Mutating a nanobody against a bacterial 4,5-dioxygenase

The target is a bacterial 4,5-dioxygenase: MKENSIITGFHAHVYYDTETRETAARIREGLGAIFEVKFGRWHDQPIGPHPQAMYQIAFSTNQFTQVVPWLMLNREGLDILVHPETGDDVTDHTAHSLWLGNKLNLNIDFLQRIKPNAS

The starting nanobody, numbered sequentially rather than by an antibody scheme, is: EVQLLESGGGEVQPGGSLRLSCAASGFTVSENIMSWYRQAPGKQREWVSTITEDGSTNYAESVKGRFTISRDNAKNTLYLQMSSLRAEDTAVYYCARLWIEEDDGIPEYGEVWGQGTLVTVKP

The two are predicted to dock like this:
Amino acid sequence: MKENSIITGFHAHVYYDTETRETAARIREGLGAIFEVKFGRWHDQPIGPHPQAMYQIAFSTNQFTQVVPWLMLNREGLDILVHPETGDDVTDHTAHSLWLGNKLNLNIDFLQRIKPNAS
Amino acid sequence: EVQLLESGGGEVQPGGSLRLSCAASGFTVSENIMSWYRQAPGKQREWVSTITEDGSTNYAESVKGRFTISRDNAKNTLYLQMSSLRAEDTAVYYCARLWIEEDDGIPEYGEVWGQGTLVTVKP
């Protein structure tokens, strides 16, 4: 049996490009009008493990069953990564991840390069 | 004000050595993730090496065994010791600070770059 990991929350990453930024803005405004979630910054250039422009949405475990279905219905063809927060960033972006639309090729090596040397 | 200032670039013969420096101000190098990147003409910027807060180092395969990243905490300076230089190492080399900050309870990556220093390995 897998060790019982405690999920402390979720992040969603809404991916876009210069042509779809306006669509990403509609998703952001629409979700924020309905749910009390937190929005990260607009990153119009790739940063961290993300291969293209995105912003993130932070939401709690008790919001999962409302936020994720809303995103399924309203993503307008944009790709969205949903992942838990467990304290293991590499696994949260790989084995624990949920993709709406296409699975993008995340730069997992970046996550490993910045990881402290743990014993 | 956060600043990164690279120096030590120049022209060198194949097989030669250079040491690049990155003087940091506005933050403490040893408390941050520090990296070197490079960009050759017409190519995408590529990662070269990283030193983490605890001093762990990582290298791109193309430079492993030839380059050494280090820091001098008293001078608040990051270094890249380059040896056995090849024509393929010709690029503008950038010092970068990476950190993770909480913005309204959300972890966000922050990134700041220097202006770069040119290394030219003569054919």

All structures and effects on binding described here are computed predictions, not laboratory measurements.

Q: True or false: compared with the starting design, our first baseline, E101Y in CDR3 changes predicted binding very little.

A: False; predicted binding deteriorates. The binder's Glu101 rests against target Arg41 and forms a salt bridge with it. Tyrosine keeps the contact and makes a hydrogen bond, while binder Thr50 picks up target Arg113. These apparently cannot replace the charge pairing.

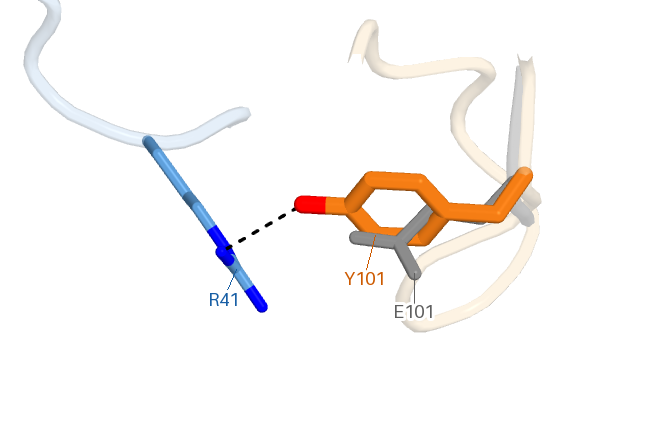
E101Y beside target Arg41, with the old side chain gray, the new one orange and the target blue. Dashes in these pictures mark polar contacts in a single prediction; a bond that most other predictions lack is treated as absent in the text.

Q: What happens to binding if we go with E108I in CDR3?

A: It is predicted to get much weaker. The binder's Glu108 lies against target Gly40 and Arg41 and hydrogen-bonds to His43, Gln56 and the Arg41 backbone. An isoleucine side chain cannot make such bonds, which may explain why the variant has no reliable placement.

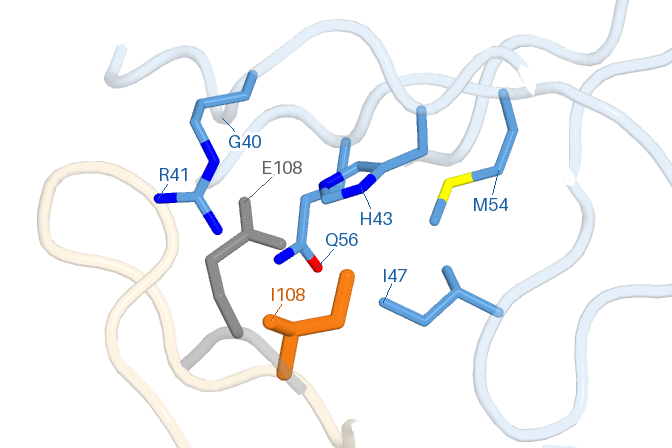
E108I among target Gly40, Arg41, His43, Ile47, Met54 and Gln56.

Q: Does E108Q disrupt the binder's association with the target?

A: Yes, modelled association is severely disrupted. Gln108 trades glutamate's contacts for one with target Ile47, and the binder shifts: its Ile106 leaves target Lys38 and Ala58, and its Pro107 leaves target His11. Glutamine has nearly the same shape as glutamate, so the carboxylate itself seems to matter.

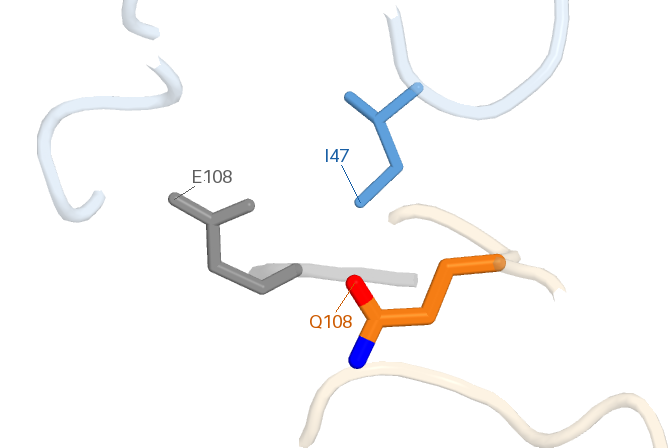
E108Q near target Ile47, with the old binder laid onto the new pose.

Q: Does I100L in CDR3 hurt binding?

A: Yes, it hurts predicted binding. The binder's Ile100 only grazes target Ile114, and leucine makes no lasting contact. The contacts explain little here, though moving the side-chain branch might alter the loop's shape.

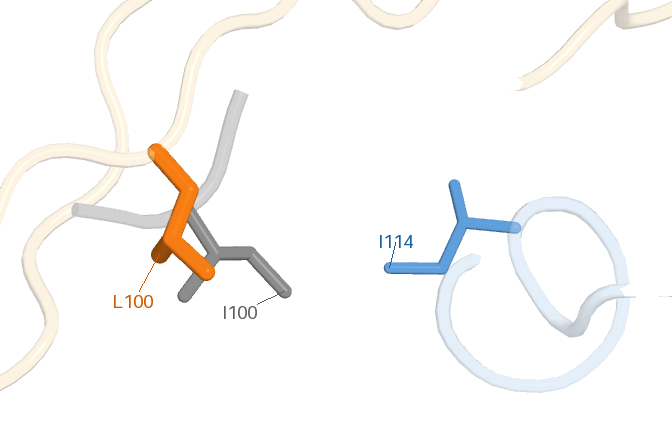
I100L beside target Ile114.

Q: True or false: compared with the baseline, L98N in CDR3 changes binding very little.

A: False; predicted binding deteriorates sharply. The binder's Leu98 sits against target Phe110 and Ile114, whereas the variant cannot be placed with confidence. A polar amide is probably a poor partner for this hydrophobic helix surface.

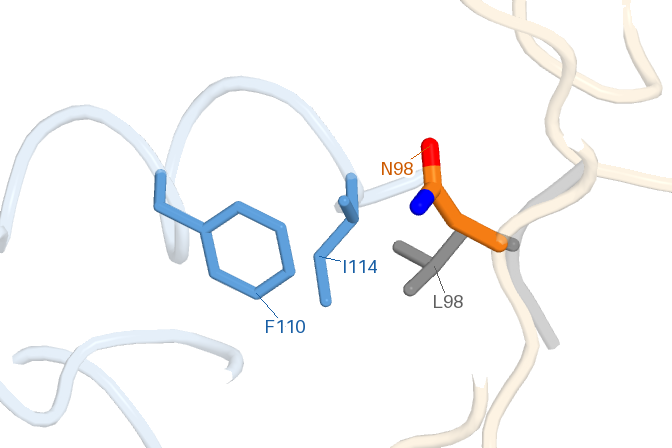
L98N beside target Phe110 and Ile114.

Q: What happens to binding if we go with E101D?

A: It becomes far weaker in the prediction, and the bound arrangement is uncertain. Aspartate keeps the negative charge that pairs with target Arg41 but is one methylene shorter. Together with E101Y, this suggests that the position needs both charge and reach.

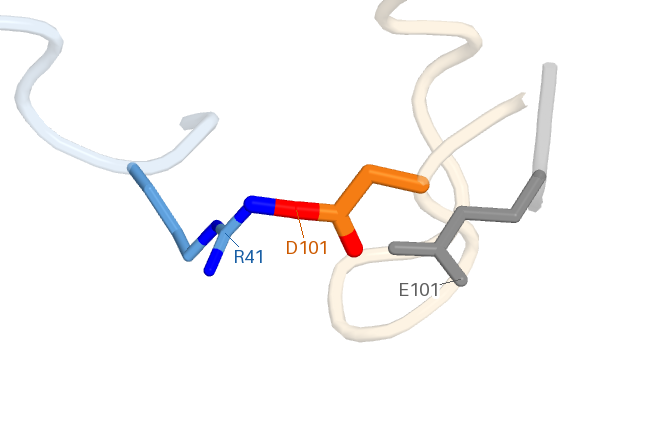
E101D beside target Arg41.

Q: Does L98G disrupt association with the target?

A: Yes, computed association is badly disrupted, with no dependable pose. Glycine removes the side chain that covers target Phe110 and Ile114, and may also loosen the base of CDR3.

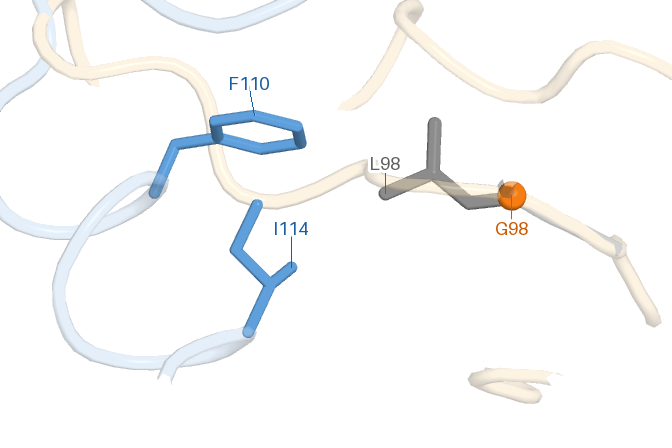
L98G laid onto the earlier pose, beside target Phe110 and Ile114.

Q: Does I100W hurt the nanobody's binding?

A: Yes, it is predicted to hurt greatly. Isoleucine's light touch on target Ile114 is little to lose, yet the variant finds no convincing position. Since leucine also falls short, this residue may help shape the loop, a role a bulky ring could upset further.

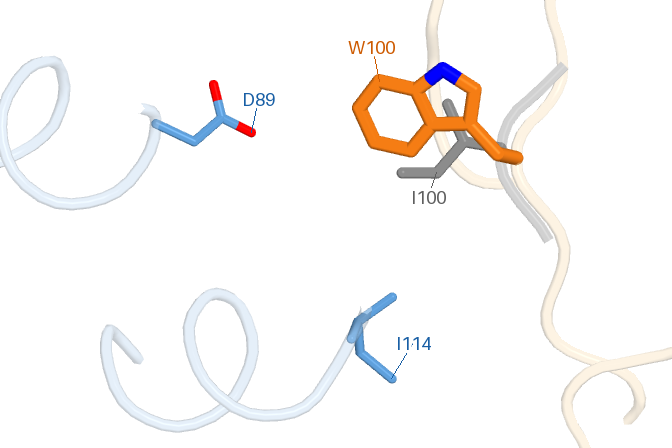
I100W near target Asp89 and Ile114.

Q: True or false: E108A leaves binding close to that of the baseline.

A: False; modelled binding deteriorates, though less than with isoleucine or glutamine. Ala108 loses glutamate's hydrogen bonds and touches target Ile47 as the binder shifts. Binder Ile106 leaves target Lys38, Phe39 and Gln56, while binder Ser56, Glu101 and Asp104 gain target Pro116, His43 and Gly40, respectively. Alanine's small size may permit this partial compensation.

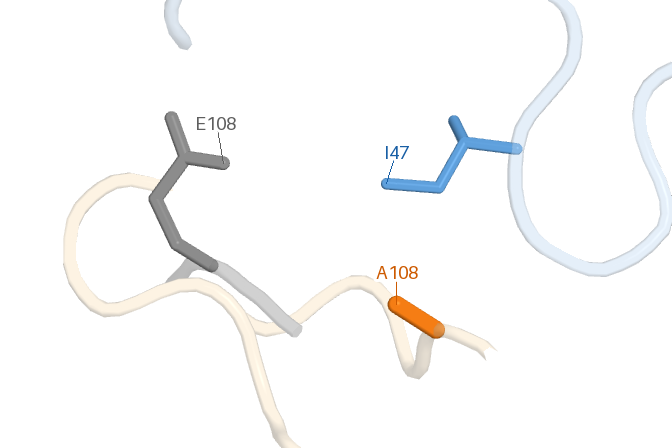
E108A near target Ile47, with the old binder laid onto the new pose.

Q: What happens to binding with L98D?

A: It is expected to get much weaker, and no trustworthy complex emerges. Aspartate would put a charge where leucine meets target Phe110 and Ile114. Like asparagine and glycine, it points to a need for nonpolar contact here.

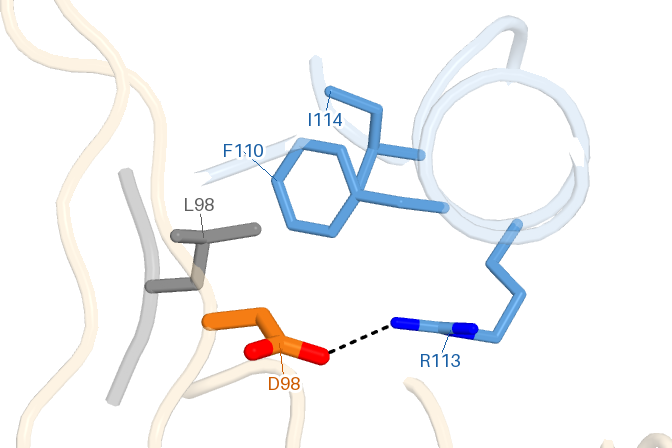
L98D beside target Phe110, Arg113 and Ile114.

Q: Does E111R in CDR3 disrupt the binder's association with the target?

A: Yes, predicted association is strongly disrupted. The binder's Glu111 leans on target Ile47, and with arginine the docking becomes uncertain. That contact alone hardly explains the loss; the reversed charge may be unwelcome at a site rich in basic residues.

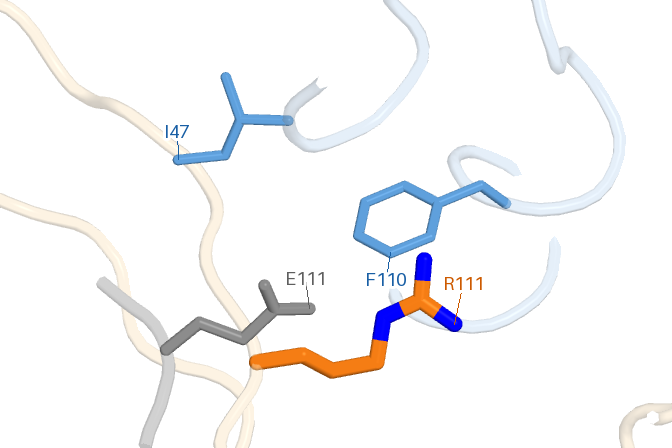
E111R near target Ile47 and Phe110.

Q: Does W99I in CDR3 hurt binding?

A: No, it helps predicted binding, and this variant becomes the baseline. Neither tryptophan nor isoleucine keeps steady contact with the target, but hydrogen bonds appear elsewhere, from binder framework Tyr37 to target Arg113 and from binder Ser56 to target Asn117. The effect is presumably indirect, perhaps because a smaller side chain lets the binder settle better.

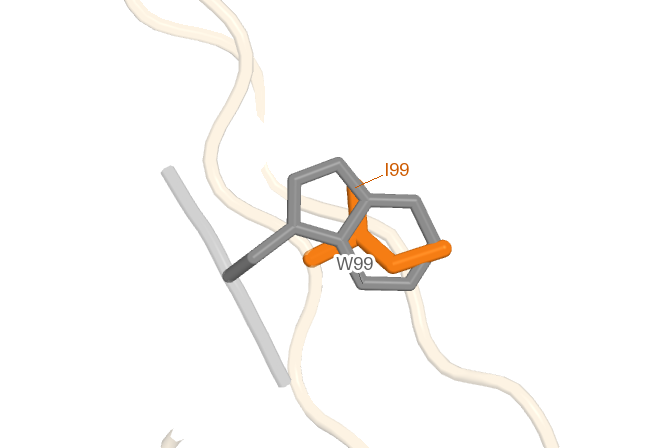
W99I, with no target residue close enough to draw.

Q: True or false: added to the W99I baseline, Y109H in CDR3 changes binding very little.

A: False; computed binding deteriorates greatly, leaving the pose in doubt. The binder's Tyr109 spans target Ile47, Gly48 and Pro49 in a loop and Phe110 and Ile114 in a helix. Histidine's smaller, more polar ring probably cannot bridge these nonpolar surfaces as well.

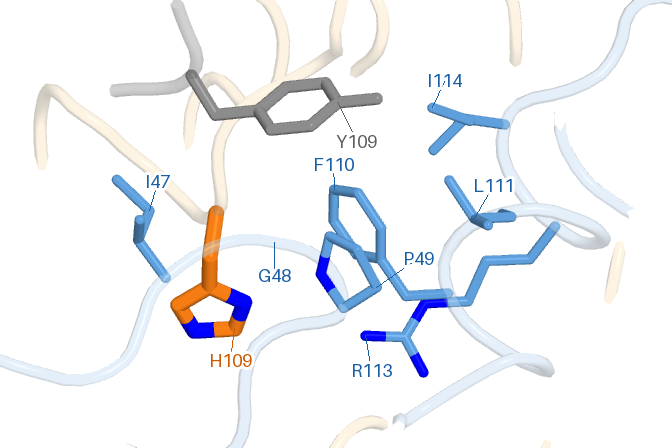
Y109H laid onto the earlier pose, among target Ile47, Gly48, Pro49, Phe110, Leu111, Arg113 and Ile114.

Q: What happens to binding if we go with P107K in CDR3?

A: It is predicted to improve, and the mutation joins W99I in the baseline. Lys107 gives up proline's contact with target His11, keeps the backbone hydrogen bond to target Gln56 and adds a salt bridge with target Asp89. Binder Gly105 also gains a backbone hydrogen bond to target His11. The new charge pair likely contributes, and removing proline's ring may let the loop adjust.

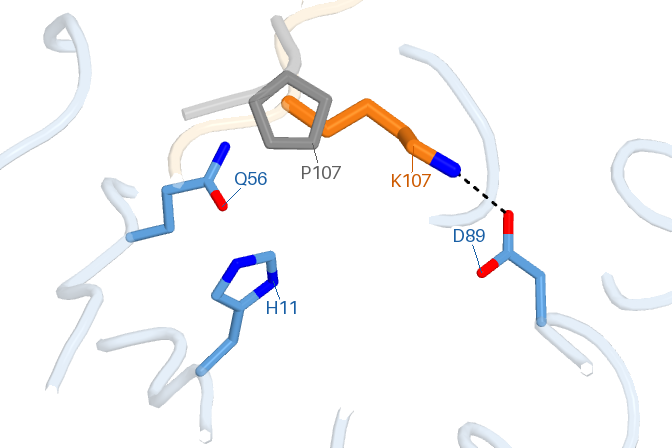
P107K among target His11, Gln56 and Asp89.

Q: Does I106L in CDR3 disrupt association with the target?

A: No, modelled association is promoted, so the baseline takes this mutation too. Both side chains lie across target Lys38, Phe39, Gly40, Gln56 and Ala58, and binder Asp54 loses its contact with target Pro116. The contacts do not explain the gain; leucine may simply fit the same surface better.

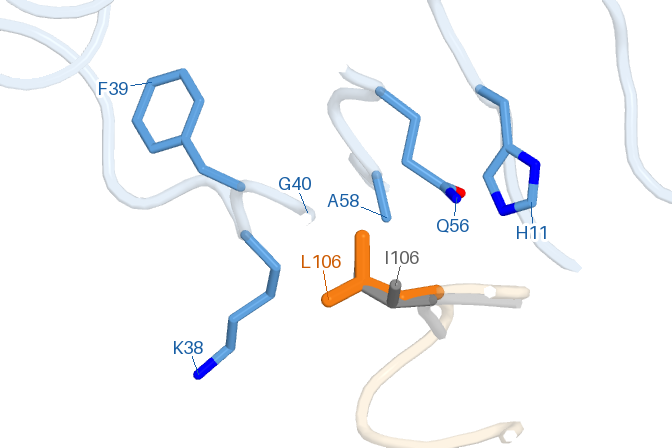
I106L among target His11, Lys38, Phe39, Gly40, Gln56 and Ala58.

Q: Does L98W hurt binding relative to this baseline?

A: Yes, it hurts predicted binding, so leucine stays. Trp98 keeps target Phe110 but loses Ile114. Binder Tyr37 loses its hydrogen bond to target Arg113, and binder Tyr109 leaves target Ile47, which binder Glu111 now touches. Tryptophan is hydrophobic, but its bulk seems to disturb the surrounding interface.

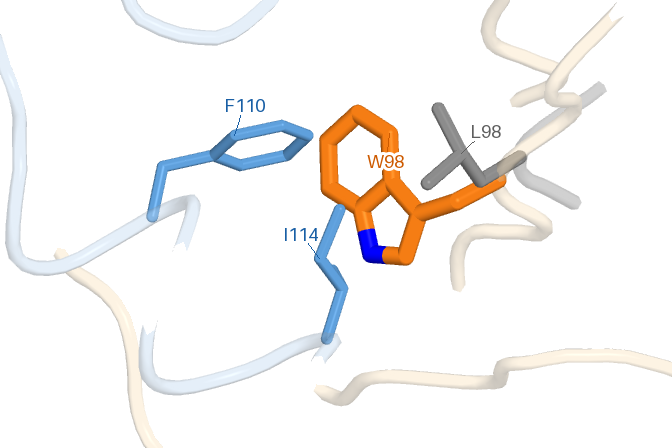
L98W beside target Phe110 and Ile114.

The best design carries W99I, I106L and P107K, has a confidently modelled interface, and is predicted to bind far better than the start: EVQLLESGGGEVQPGGSLRLSCAASGFTVSENIMSWYRQAPGKQREWVSTITEDGSTNYAESVKGRFTISRDNAKNTLYLQMSSLRAEDTAVYYCARLIIEEDDGLKEYGEVWGQGTLVTVKP

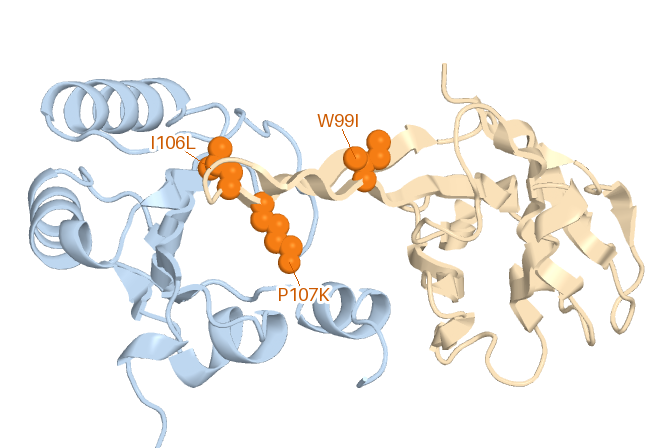
The whole final complex, with the target pale blue, the binder pale orange and the side chains changed by W99I, I106L and P107K as orange spheres.

The predictions favor a binder whose CDR3 combines hydrophobic cover with well-placed charges. Its Leu98, a medium-sized nonpolar residue, covers target Phe110 and Ile114, and its aromatic Tyr109 links that helix to the target loop from Ile47 to Pro49. Binder Ile33 and Thr52 also meet target Ile114, while binder Tyr37, Trp47 and Asn58 engage target Arg113. At binder position 106, leucine is preferred to isoleucine against the target surface around Phe39.

Among the binder's charges, the predictions favor Glu101 paired with target Arg41, Lys107 paired with target Asp89, and Glu108 hydrogen-bonded to target His43 and the Arg41 backbone. They also favor isoleucine at binder positions 99 and 100, despite little direct contact. Changes to avoid in the binder are shortening or neutralizing Glu101, giving up the carboxylate of Glu108, reversing the charge of Glu111, replacing Tyr109 with histidine, and making position 98 polar, tiny or oversized.